Target, a lysozyme inhibitor LprI-like N-terminal domain-containing protein from Rhodomicrobium (possibly one domain of it): MRIFFAFFICMAASSHARAEEVRQPLDACLDKAMSTAATVDCIGRDFERNDAELNRIYKTLLEKNSSEDDAQEIRGRLIESQRAWLKFRDTNCNWRGSVMLGGTGEKVIVSGCVNQMTIDRVKELKAD
Starting binder, a nanobody: EVQLVESGGGLVQAGGSLRLSCVASGINIKDNGMAWYRQPPGNERDWVATIWGSGKYYADSVKGRFTVSRDNAKNTLYLQMNSLEPEDTATYYCWDINSLIWGQGTLVTVSS

Predicted starting complex, target first:
């Protein structure tokens, strides 16, 4: 039975805005960006960090239960799931960026989408 | 259904400030990427600003003068526009990146 309700509320109240708005290397990079191209570069560097974390978690999951009788099947389903997710991420973000094809905002929307979906996937895979 | 309703446009003198609002229904903006676009008279829509997660991104022409933000409790996206120039004259649109829904727009006119 997992009961963590009452005691954490008191401690969380003093830092809700800070926890939700934790400033990260992306924000520091964006503060110095002087062009849309520099902005896209900032997002790309944040993506590299999140992609590396995603790959680390994915490798851990591939090794999980490697001694189980059904390990090959479980690993195969994970591999297929991750490959499908990567394809969906990239095509979905390209589609959403197409609202203004060739415009200056397109690259920001596409790269921001890819980065955010990767951040969310990291959270999803960690929740196990 | 998803709806976005912009407000706060109007006539302002160059150098002035204006705050645009976009009230959303049918979605939770805290989970979505949101953007501001503008369409100058006789021209195509141009990207202005995007907010997604903690990231805030701006077109070169508005960086340092405009600030995008949101109030999740009111499900409202904001665009604070400072140091307005005549070139900022446009109809401003709110856009939800996740649902691809546009608002109806609010007109901003900057006079010299």
């Amino acid at each position: 039975m997992r009961i963590f309700f009452a005691f954490f509320i008191c401690m969380a109240a003093s830092s809700h805005a800070r926890a939700e708005e934790v400033r990260q290397p992306l924000d520091a990079c964006l503060d110095k960006a002087m062009s849309t191209a520099a902005t896209v570069d900032c997002i790309g560097r944040d993506f590299e960090r999140n992609d590396a974390e995603l790959n680390r978690i994915y490798k851990t999951l591939l090794e999980k239960n490697s001694s189980e009788d059904d390990a090959q099947e479980i690993r195969g389903r994970l591999i297929e799931s991750q490959r499908a997710w990567l394809k969906f991420r990239d095509t979905n973000c390209n589609w959403r960026g197409s609202v203004m094809l060739g415009g200056t905002g397109e690259k920001v929307i596409v790269s921001g989408c890819v980065n955010q979906m990767t951040i969310d996937r990291v959270k999803e895979l960690k929740a196990d | 259904e998803v709806q976005l309703v912009e407000s706060g446009g109007g006539l302002v003198q160059a150098g002035g400030s204006l705050r645009l609002s976009c009230v959303a229904s049918g979605i939770n903006i805290k989970d979505n990427g949101m953007a501001w676009y503008r369409q100058p008279p006789g021209n195509e829509r141009d990207w202005v600003a995007t907010i997604w997660g903690s990231g805030k991104y701006y077109a070169d022409s508005v960086k340092g003068r405009f600030t995008v933000s949101r109030d999740n409790a009111k499900n409202t996206l904001y665009l604070q526009m400072n140091s307005l120039e005549p070139e900022d004259t446009a109809t401003y649109y709110c856009w939800d990146i996740n649902s691809l829904i546009w608002g109806q727009g609010t007109l901003v006119t900057v006079s010299s």

The binder's site on the target is built mostly from helices. One stretch supplies Leu26, Leu30, Thr36, Thr39 and Ile43, another Trp95, Arg96 and Val99, and a third runs from Val108 to Ile119. Loop residues such as Met100, Thr104 and Gly105 fill in between. Much of this surface is greasy, with polar spots at Arg96, Asn115 and Gln116. The starting binder meets it with CDR2, CDR3 and part of its framework: Trp52 and Tyr57 from CDR2, Trp95 to Leu100 from CDR3, and Tyr37, Trp47 and Trp102 from the framework. CDR1 stays away.

Binder residues are numbered straight along the chain, not by an antibody scheme. Both the structures and the outcomes here are computed, not measured: binding is judged from a model's own scoring of the interface. Each candidate is compared with the incumbent, the best design so far, and replaces it only if predicted to bind better.

Q: Please excuse the basic question, but what does Thr50Met, in CDR2, do to affinity for the target?

A: Raises it, by prediction, so Met50 is carried forward. Thr50 only grazes the target's Ile109, while Met50 lies against both Val108 and Ile109. A longer, nonpolar side chain probably suits this greasy patch better than a short polar one. The gain comes even though the binder's Tyr57 gives up its contact with Thr39.

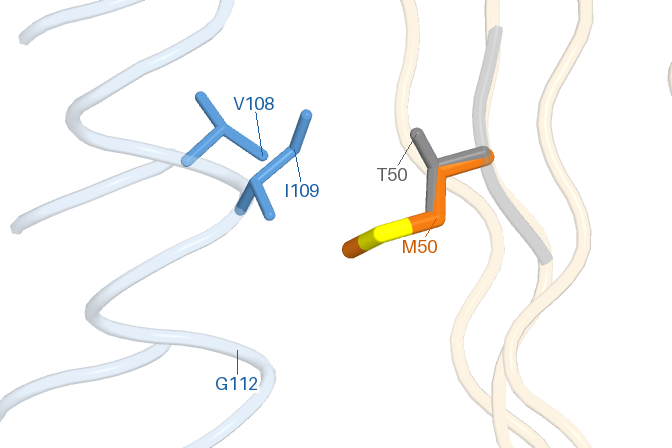
Close-up of Thr50Met, with the old side chain in gray, the new one in orange and the target's Val108, Ile109 and Gly112 in blue. Dashes in these pictures mark polar contacts in a single prediction; the text counts only contacts that most of the models share.

Q: Should Trp52Thr, also in CDR2, be avoided?

A: Yes, predicted binding drops sharply, and the incumbent stands. Trp52 covers the target's Gly112, Cys113 and Gln116; Thr52 just brushes Gln116. Neighboring Gly53 and Ser54 pick up hydrogen bonds to Gln116, but these don't make up the difference. The likely reason is size: threonine is too small to replace the broad aromatic surface.

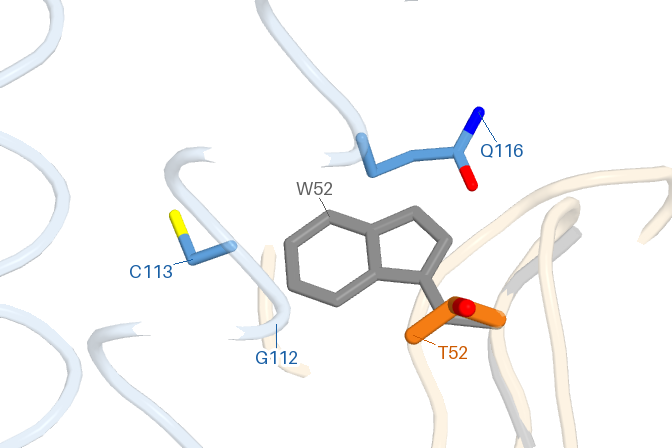
Close-up of Trp52Thr beside the target's Gly112, Cys113 and Gln116.

Q: Is binding gained or reduced with Leu100Phe, in CDR3?

A: Reduced, the model predicts, so Leu100 stays. The contacts don't explain why. Leu100 rests on the target's Trp95, and Phe100 keeps that contact while adding Arg96 and Val99. More contact on paper doesn't guarantee a better prediction.

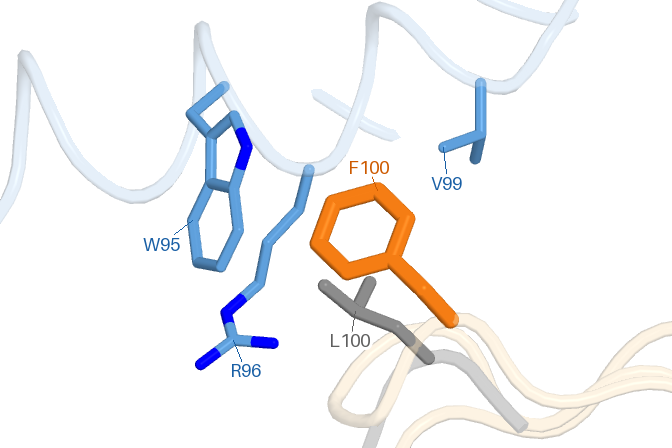
Close-up of Leu100Phe with the target's Trp95, Arg96 and Val99.

Q: Is it correct to say that the Asn98Ala variant, changed in CDR3, outperforms the incumbent in binding the target?

A: Incorrect; it is predicted to underperform by a wide margin, and Asn98 is kept. The hydrogen bond from residue 98's own backbone to the target's Arg96 survives the change. What goes is the polar side chain, which may matter beside a charged arginine. Farther off, the binder's Arg45 and Trp102 lose Met100 while Trp47 gains it. These shifts only partly account for so large a fall.

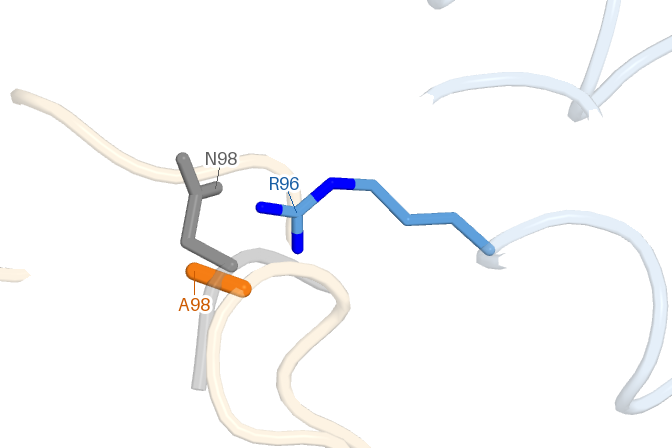
Close-up of Asn98Ala with the target's Arg96.

Q: True or false: with Gly53Asn + Tyr57Phe + Leu100Phe, the binder no longer binds the target as well as the incumbent.

A: True, it is predicted to bind far less well, and none of the three is adopted. Asn53 gains a backbone hydrogen bond to Gln116. Phe57 keeps Leu30, Ile43 and Val108 and adds Thr39, and Phe100 still rests on the target's Trp95. Elsewhere, Ile97 loses its backbone hydrogen bond to Arg96, and Arg45 and Trp102 let go of Met100. Leu100Phe is already unfavorable alone, so it may contribute; the shares of the other two can't be separated.

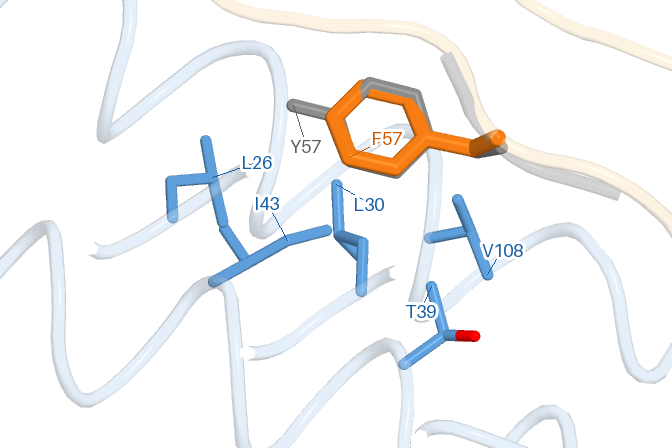
Close-up of the Tyr57Phe mutation with the target's Leu26, Leu30, Thr39, Ile43 and Val108.

Q: Would you expect Asn28Ile, in CDR1, to help this binder engage the target?

A: No, it is expected to hinder engagement, and Asn28 remains. Neither side chain has a lasting contact with the target. The recorded changes are distant: Arg45 and Trp102 lose Met100, and Trp47 picks it up. Nothing local explains the drop, so its cause stays open.

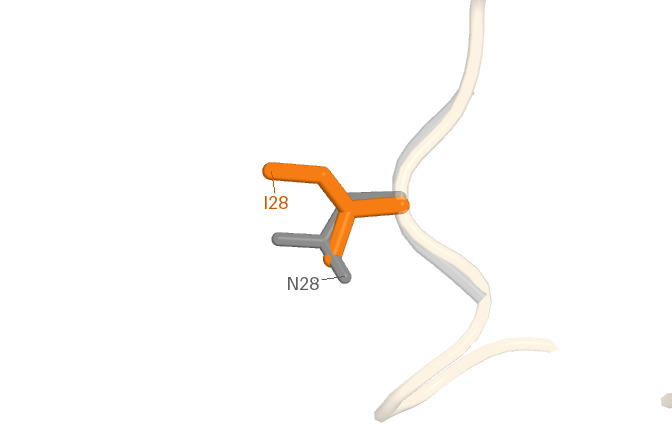
Close-up of Asn28Ile, where no target residue is close enough to be drawn.

Q: Please excuse the basic question, but what does Trp95Leu, in the binder's CDR3, do to affinity for the target?

A: Raises it, in the model's view, and Leu95 joins the incumbent. Both side chains rest on the target's Val99, so the smaller one gives up no listed contact there. Around it, Trp47 gains a backbone hydrogen bond to Thr104, and Tyr57 regains Thr39. Asp60 trades a hydrogen bond with Thr36 for one to the backbone of Ser35. Perhaps the less bulky leucine lets the surrounding interface settle more favorably.

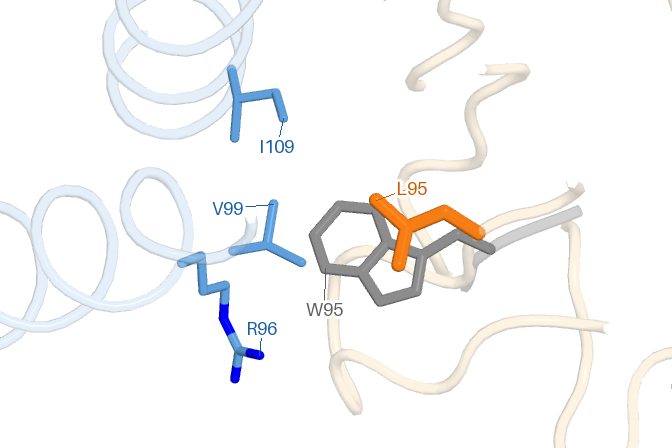
Close-up of Trp95Leu with the target's Arg96, Val99 and Ile109.

Q: Should Gly55Trp + Tyr57Val + Ile97Thr, two mutations in CDR2 and one in CDR3, be avoided?

A: No, together they boost predicted binding, and all three are carried forward. Gly55 has no lasting contact, whereas Trp55 lies against Leu26, Ile43, Gly112 and Asn115 and hydrogen-bonds to Gln116. Val57 gives up Val108 but holds Leu30, Thr39 and Ile43. Thr97 gives up Arg96 and keeps Ile109. In the framework, Asp46 gains a hydrogen bond to Thr104, and Trp47 gains both packing and a hydrogen bond at Thr36, while Asp60 loses its bond to that residue's backbone. The broad new tryptophan surface is the most visible change, but this candidate alone can't divide the credit.

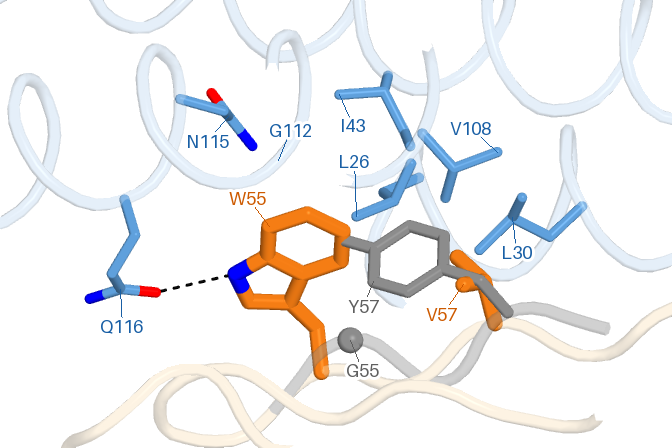
Close-up of Tyr57Val and Gly55Trp with the target's Leu26, Leu30, Ile43, Val108, Gly112, Asn115 and Gln116.

Q: Is binding gained or reduced with Val57Thr + Leu95Phe + Leu100Ile?

A: Reduced, and heavily, according to the prediction; the incumbent stands. Thr57 swaps Ile43 for Val108. Phe95 loses Val99 and merely skims Ile109, while Ile100 keeps Trp95, Arg96 and Val99. Trp47 also loses its packing and hydrogen bond at Thr36, and Trp52 loses Gln116, against one new backbone hydrogen bond from Gly53 to Gln116. The weaker fit at 95 may be part of the problem, but the three mutations aren't separated.

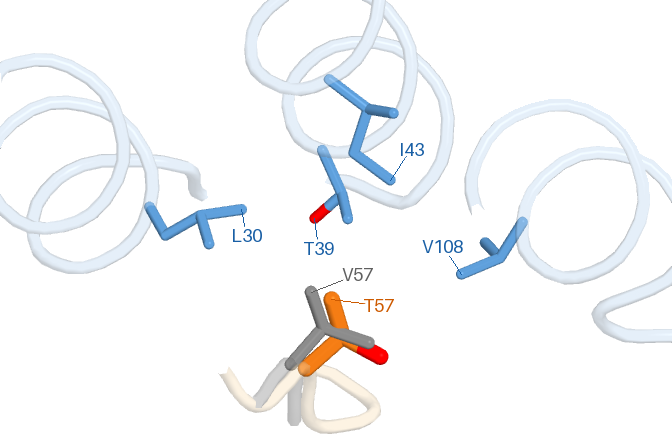
Close-up of the Val57Thr mutation with the target's Leu30, Thr39, Ile43 and Val108.

Q: Is it correct to say that the Trp55Gly variant outperforms the incumbent in binding the target?

A: Incorrect; it is predicted to fall far short, so Trp55 stays. Removing this side chain gives up the contacts with Leu26, Ile43, Gly112 and Asn115 and the hydrogen bond to Gln116. The model can't place Gly55 with confidence. Because this mutation stands alone, it shows that the present design leans on Trp55, most likely for its large aromatic surface.

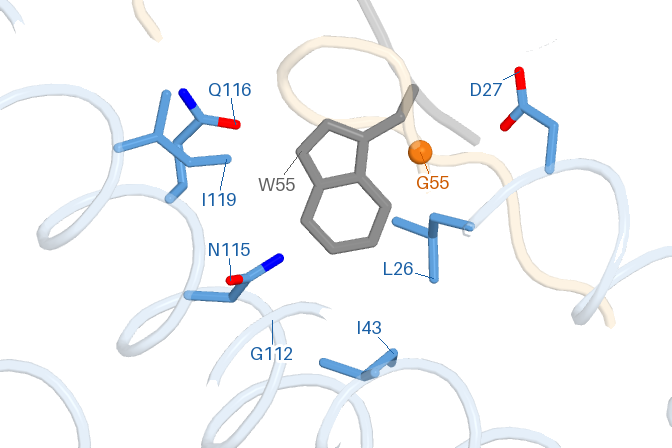
Close-up of Trp55Gly with the target's Leu26, Asp27, Ile43, Gly112, Asn115, Gln116 and Ile119.

Q: True or false: with Lys56Leu, in CDR2, the binder no longer binds the target as well as the incumbent.

A: False; it is predicted to bind about as well, though with no gain Lys56 is retained. Both side chains only skim Leu30. With so little contact at stake, trading a charged side chain for a greasy one probably changes little.

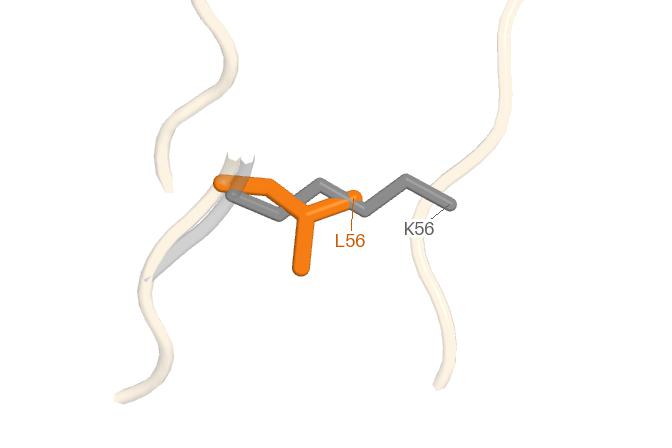
Close-up of Lys56Leu, where no target residue is close enough to be drawn.

Q: Would you expect Val57Phe to help this binder engage the target?

A: No, it is expected to hinder engagement badly, and Val57 remains. Phe57 keeps Leu30, Thr39 and Ile43 and even adds Val108. But Asp46 loses its hydrogen bond to Thr104, and Trp47 loses its packing and hydrogen bond at Thr36. New hydrogen bonds from Trp55 to Asp27 and from Asp60 to Thr36 don't compensate. The larger ring may crowd its surroundings.

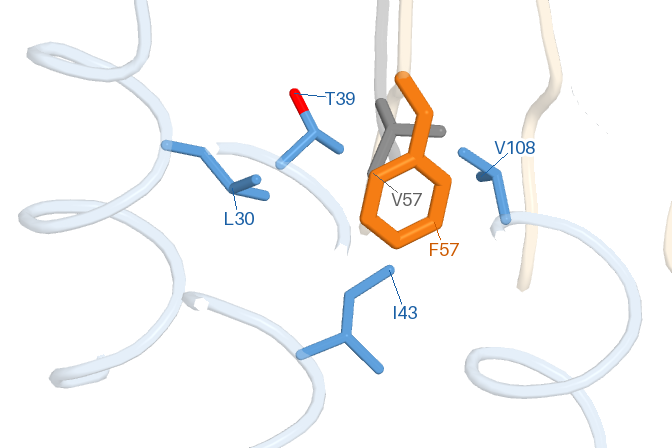
Close-up of Val57Phe with the target's Leu30, Thr39, Ile43 and Val108.

Q: Please excuse the basic question, but what does Val57Tyr, which restores the starting residue, do to affinity for the target?

A: Reduces it, by a large predicted margin, so Val57 is kept. Tyr57 also adds Val108 to Leu30, Thr39 and Ile43, and Trp55 now reaches Gln24 and Asp27. Asp60 gains a hydrogen bond to the backbone of Thr36. Still, the same framework contacts vanish: Asp46 with Thr104 and Trp47 with Thr36. Bulk is again the likely trouble, since a hydroxyl on the ring brings no rescue.

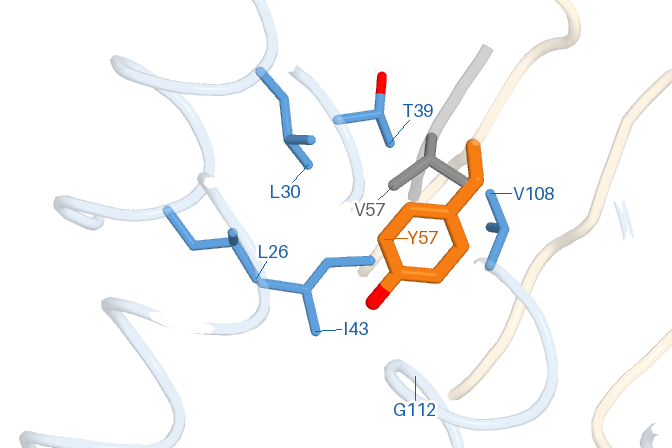
Close-up of Val57Tyr with the target's Leu26, Leu30, Thr39, Ile43, Val108 and Gly112.

Q: Should Tyr58Gln, in CDR2, be avoided?

A: Not necessarily; it is predicted to be neutral, and the incumbent keeps Tyr58. The tyrosine hardly meets Thr39, and Gln58 has no lasting contact at all. A side chain at the margin of the interface probably has little to lose.

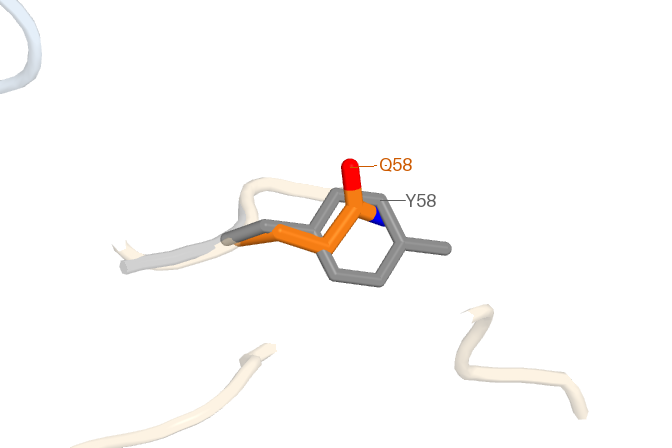
Close-up of Tyr58Gln, where no target residue is close enough to be drawn.

Q: Is binding gained or reduced with Val57Trp?

A: Reduced, with a large predicted loss; Val57 stays. Valine's contacts with Leu30, Thr39 and Ile43 can't be counted on here, because the model doesn't settle on a position for Trp57. Such a large side chain is probably too big for this spot.

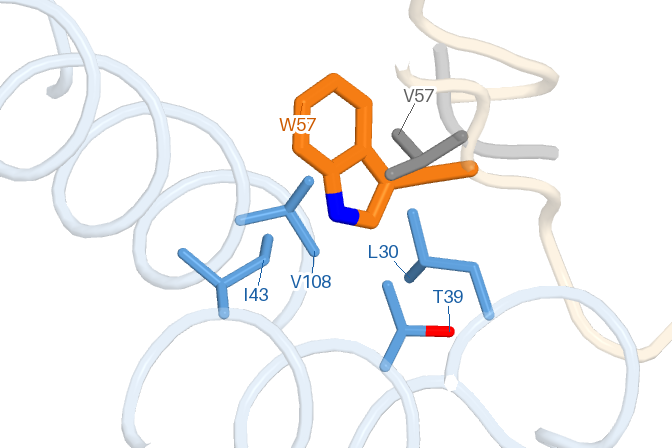
Close-up of Val57Trp with the target's Leu30, Thr39, Ile43 and Val108.

Q: Is it correct to say that the Val57Ile variant outperforms the incumbent in binding the target?

A: Incorrect; it is predicted to underperform, though less severely than the aromatic replacements. Val57 stays again. Ile57 keeps Leu30, Thr39 and Ile43 and adds Val108, while Trp52 loses Gln116. Even a slightly larger greasy side chain seems to cost more than its extra contact returns.

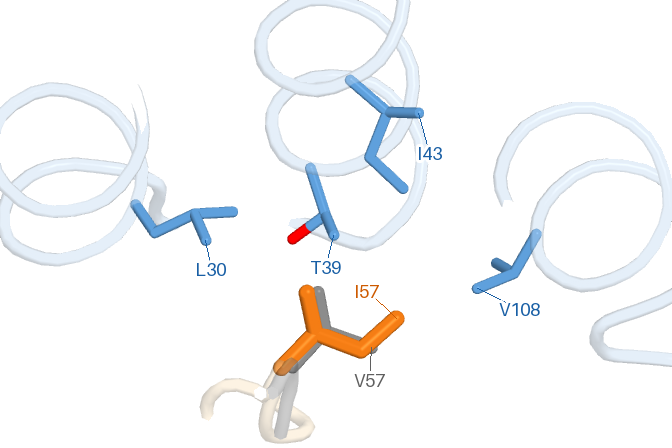
Close-up of Val57Ile with the target's Leu30, Thr39, Ile43 and Val108.

Q: True or false: with Leu95Trp, which restores the starting residue in CDR3, the binder no longer binds the target as well as the incumbent.

A: True, it is predicted to bind far less well, and Leu95 is kept. Trp95 holds Val99 and adds Ile109, and the backbones of Thr97 and Asn98 gain hydrogen bonds to Arg96. In exchange, Thr97 loses Ile109 and Leu100 loses Val99. The bulkier side chain may be displacing its neighbors, although the contact changes alone don't settle it.

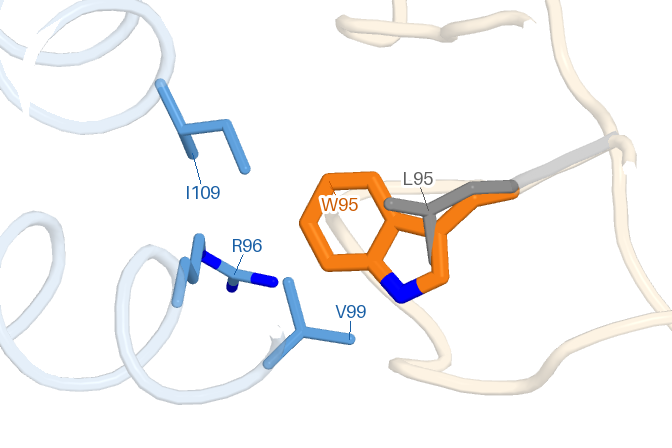
Close-up of Leu95Trp with the target's Arg96, Val99 and Ile109.

Q: Would you expect Trp55Leu + Tyr58Gln + Leu95Trp to help this binder engage the target?

A: No, it is expected to hinder engagement strongly, and the incumbent stands. Leu55 keeps only Ile43, losing Leu26, Gly112, Asn115 and the hydrogen bond to Gln116. Gln58 makes no lasting contact, and Trp95 rests on Val99. Trp47 also loses Thr36, and Trp52 loses Ile109. Alone, Tyr58Gln is neutral and Leu95Trp is strongly unfavorable, so the cost of Trp55Leu itself remains unknown.

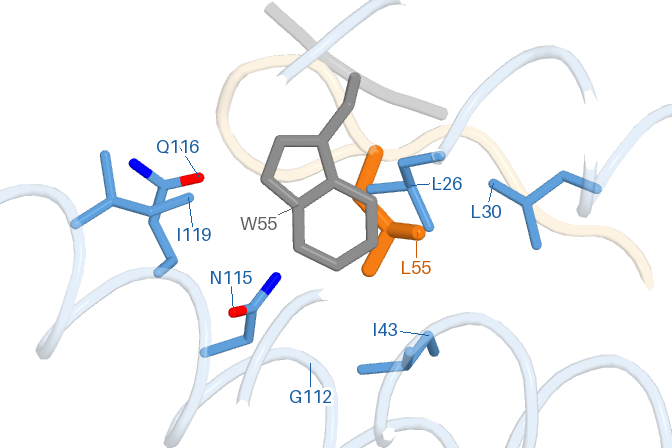
Close-up of the Trp55Leu mutation with the target's Leu26, Leu30, Ile43, Gly112, Asn115, Gln116 and Ile119.

Q: Please excuse the basic question, but what does Lys56Asp + Val57Ile + Asn98Val do to affinity for the target?

A: Reduces it, the model predicts, and none of the three is adopted. Asp56 only skims Leu30, as Lys56 does. Ile57 loses Ile43 here, and Trp52 loses Ile109. Val98 still rests on Arg96 but can't replace the hydrogen bond made by Asn98. Val57Ile is unfavorable on its own, so it may carry part of the loss; the other two aren't isolated.

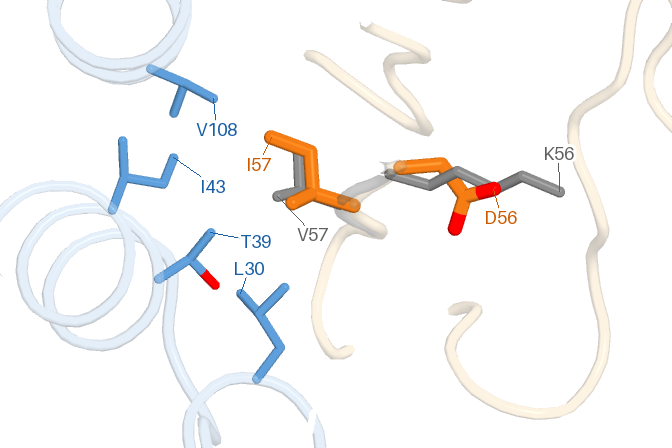
Close-up of the Val57Ile and Lys56Asp mutations with the target's Leu30, Thr39, Ile43 and Val108.

The best design is therefore the candidate that brought in Trp55, Val57 and Thr97, on top of Met50 and Leu95. It is predicted to bind far better than the starting binder.

Final binder: EVQLVESGGGLVQAGGSLRLSCVASGINIKDNGMAWYRQPPGNERDWVAMIWGSWKVYADSVKGRFTVSRDNAKNTLYLQMNSLEPEDTATYYCLDTNSLIWGQGTLVTVSS

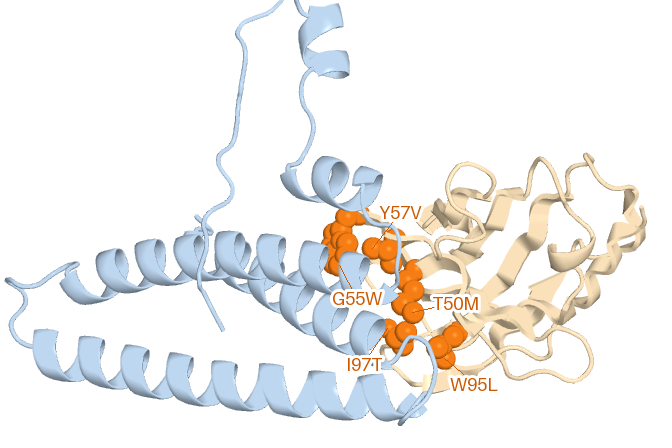
The whole final complex, with the target in pale blue, the binder in pale orange and the side chains that differ from the start as orange spheres.

Q: So what does this target want from a binder?

A: The predictions favor broad aromatic side chains in CDR2 where the target offers its helical surface. Trp52 lies along Val108, Ile109, Gly112 and Gln116, and replacing it with threonine is costly. Trp55 spans Leu26, Ile43, Gly112 and Asn115 and hydrogen-bonds to Gln116; glycine there is costly too. Met50 supplies a long, greasy side chain for Gly105, Val108 and Ile109.

Bigger is not better everywhere. With Trp55 in place, position 57 favors compact valine against Leu30, Thr39 and Ile43: isoleucine is worse, and phenylalanine, tyrosine and tryptophan are much worse. Threonine appears there only in a losing combination, so its own effect is unknown. In CDR3, position 95 favors leucine against Val99 over tryptophan, while phenylalanine is untested alone.

Polarity matters near Arg96. Asn98 hydrogen-bonds to it in the final model, and alanine is a poor substitute; valine's own effect isn't isolated. Leu100, which rests on Trp95, Arg96 and Val99, is favored over phenylalanine. Thr97 belongs to the best design, but its share of the gain is unproven.

Positions 56 and 58 touch little and each tolerate the single change tried, so they offer some freedom. Position 28 also lacks contact, yet isoleucine there is unfavorable, so distance from the target is no guarantee of safety. The framework's Tyr37, Trp47 and Trp102 support the modelled interface but are never varied, which makes keeping them a cautious choice rather than a tested rule. Above all, the predictions advise against judging a mutation by added contacts alone: several larger side chains gain a neighbor and still lose ground.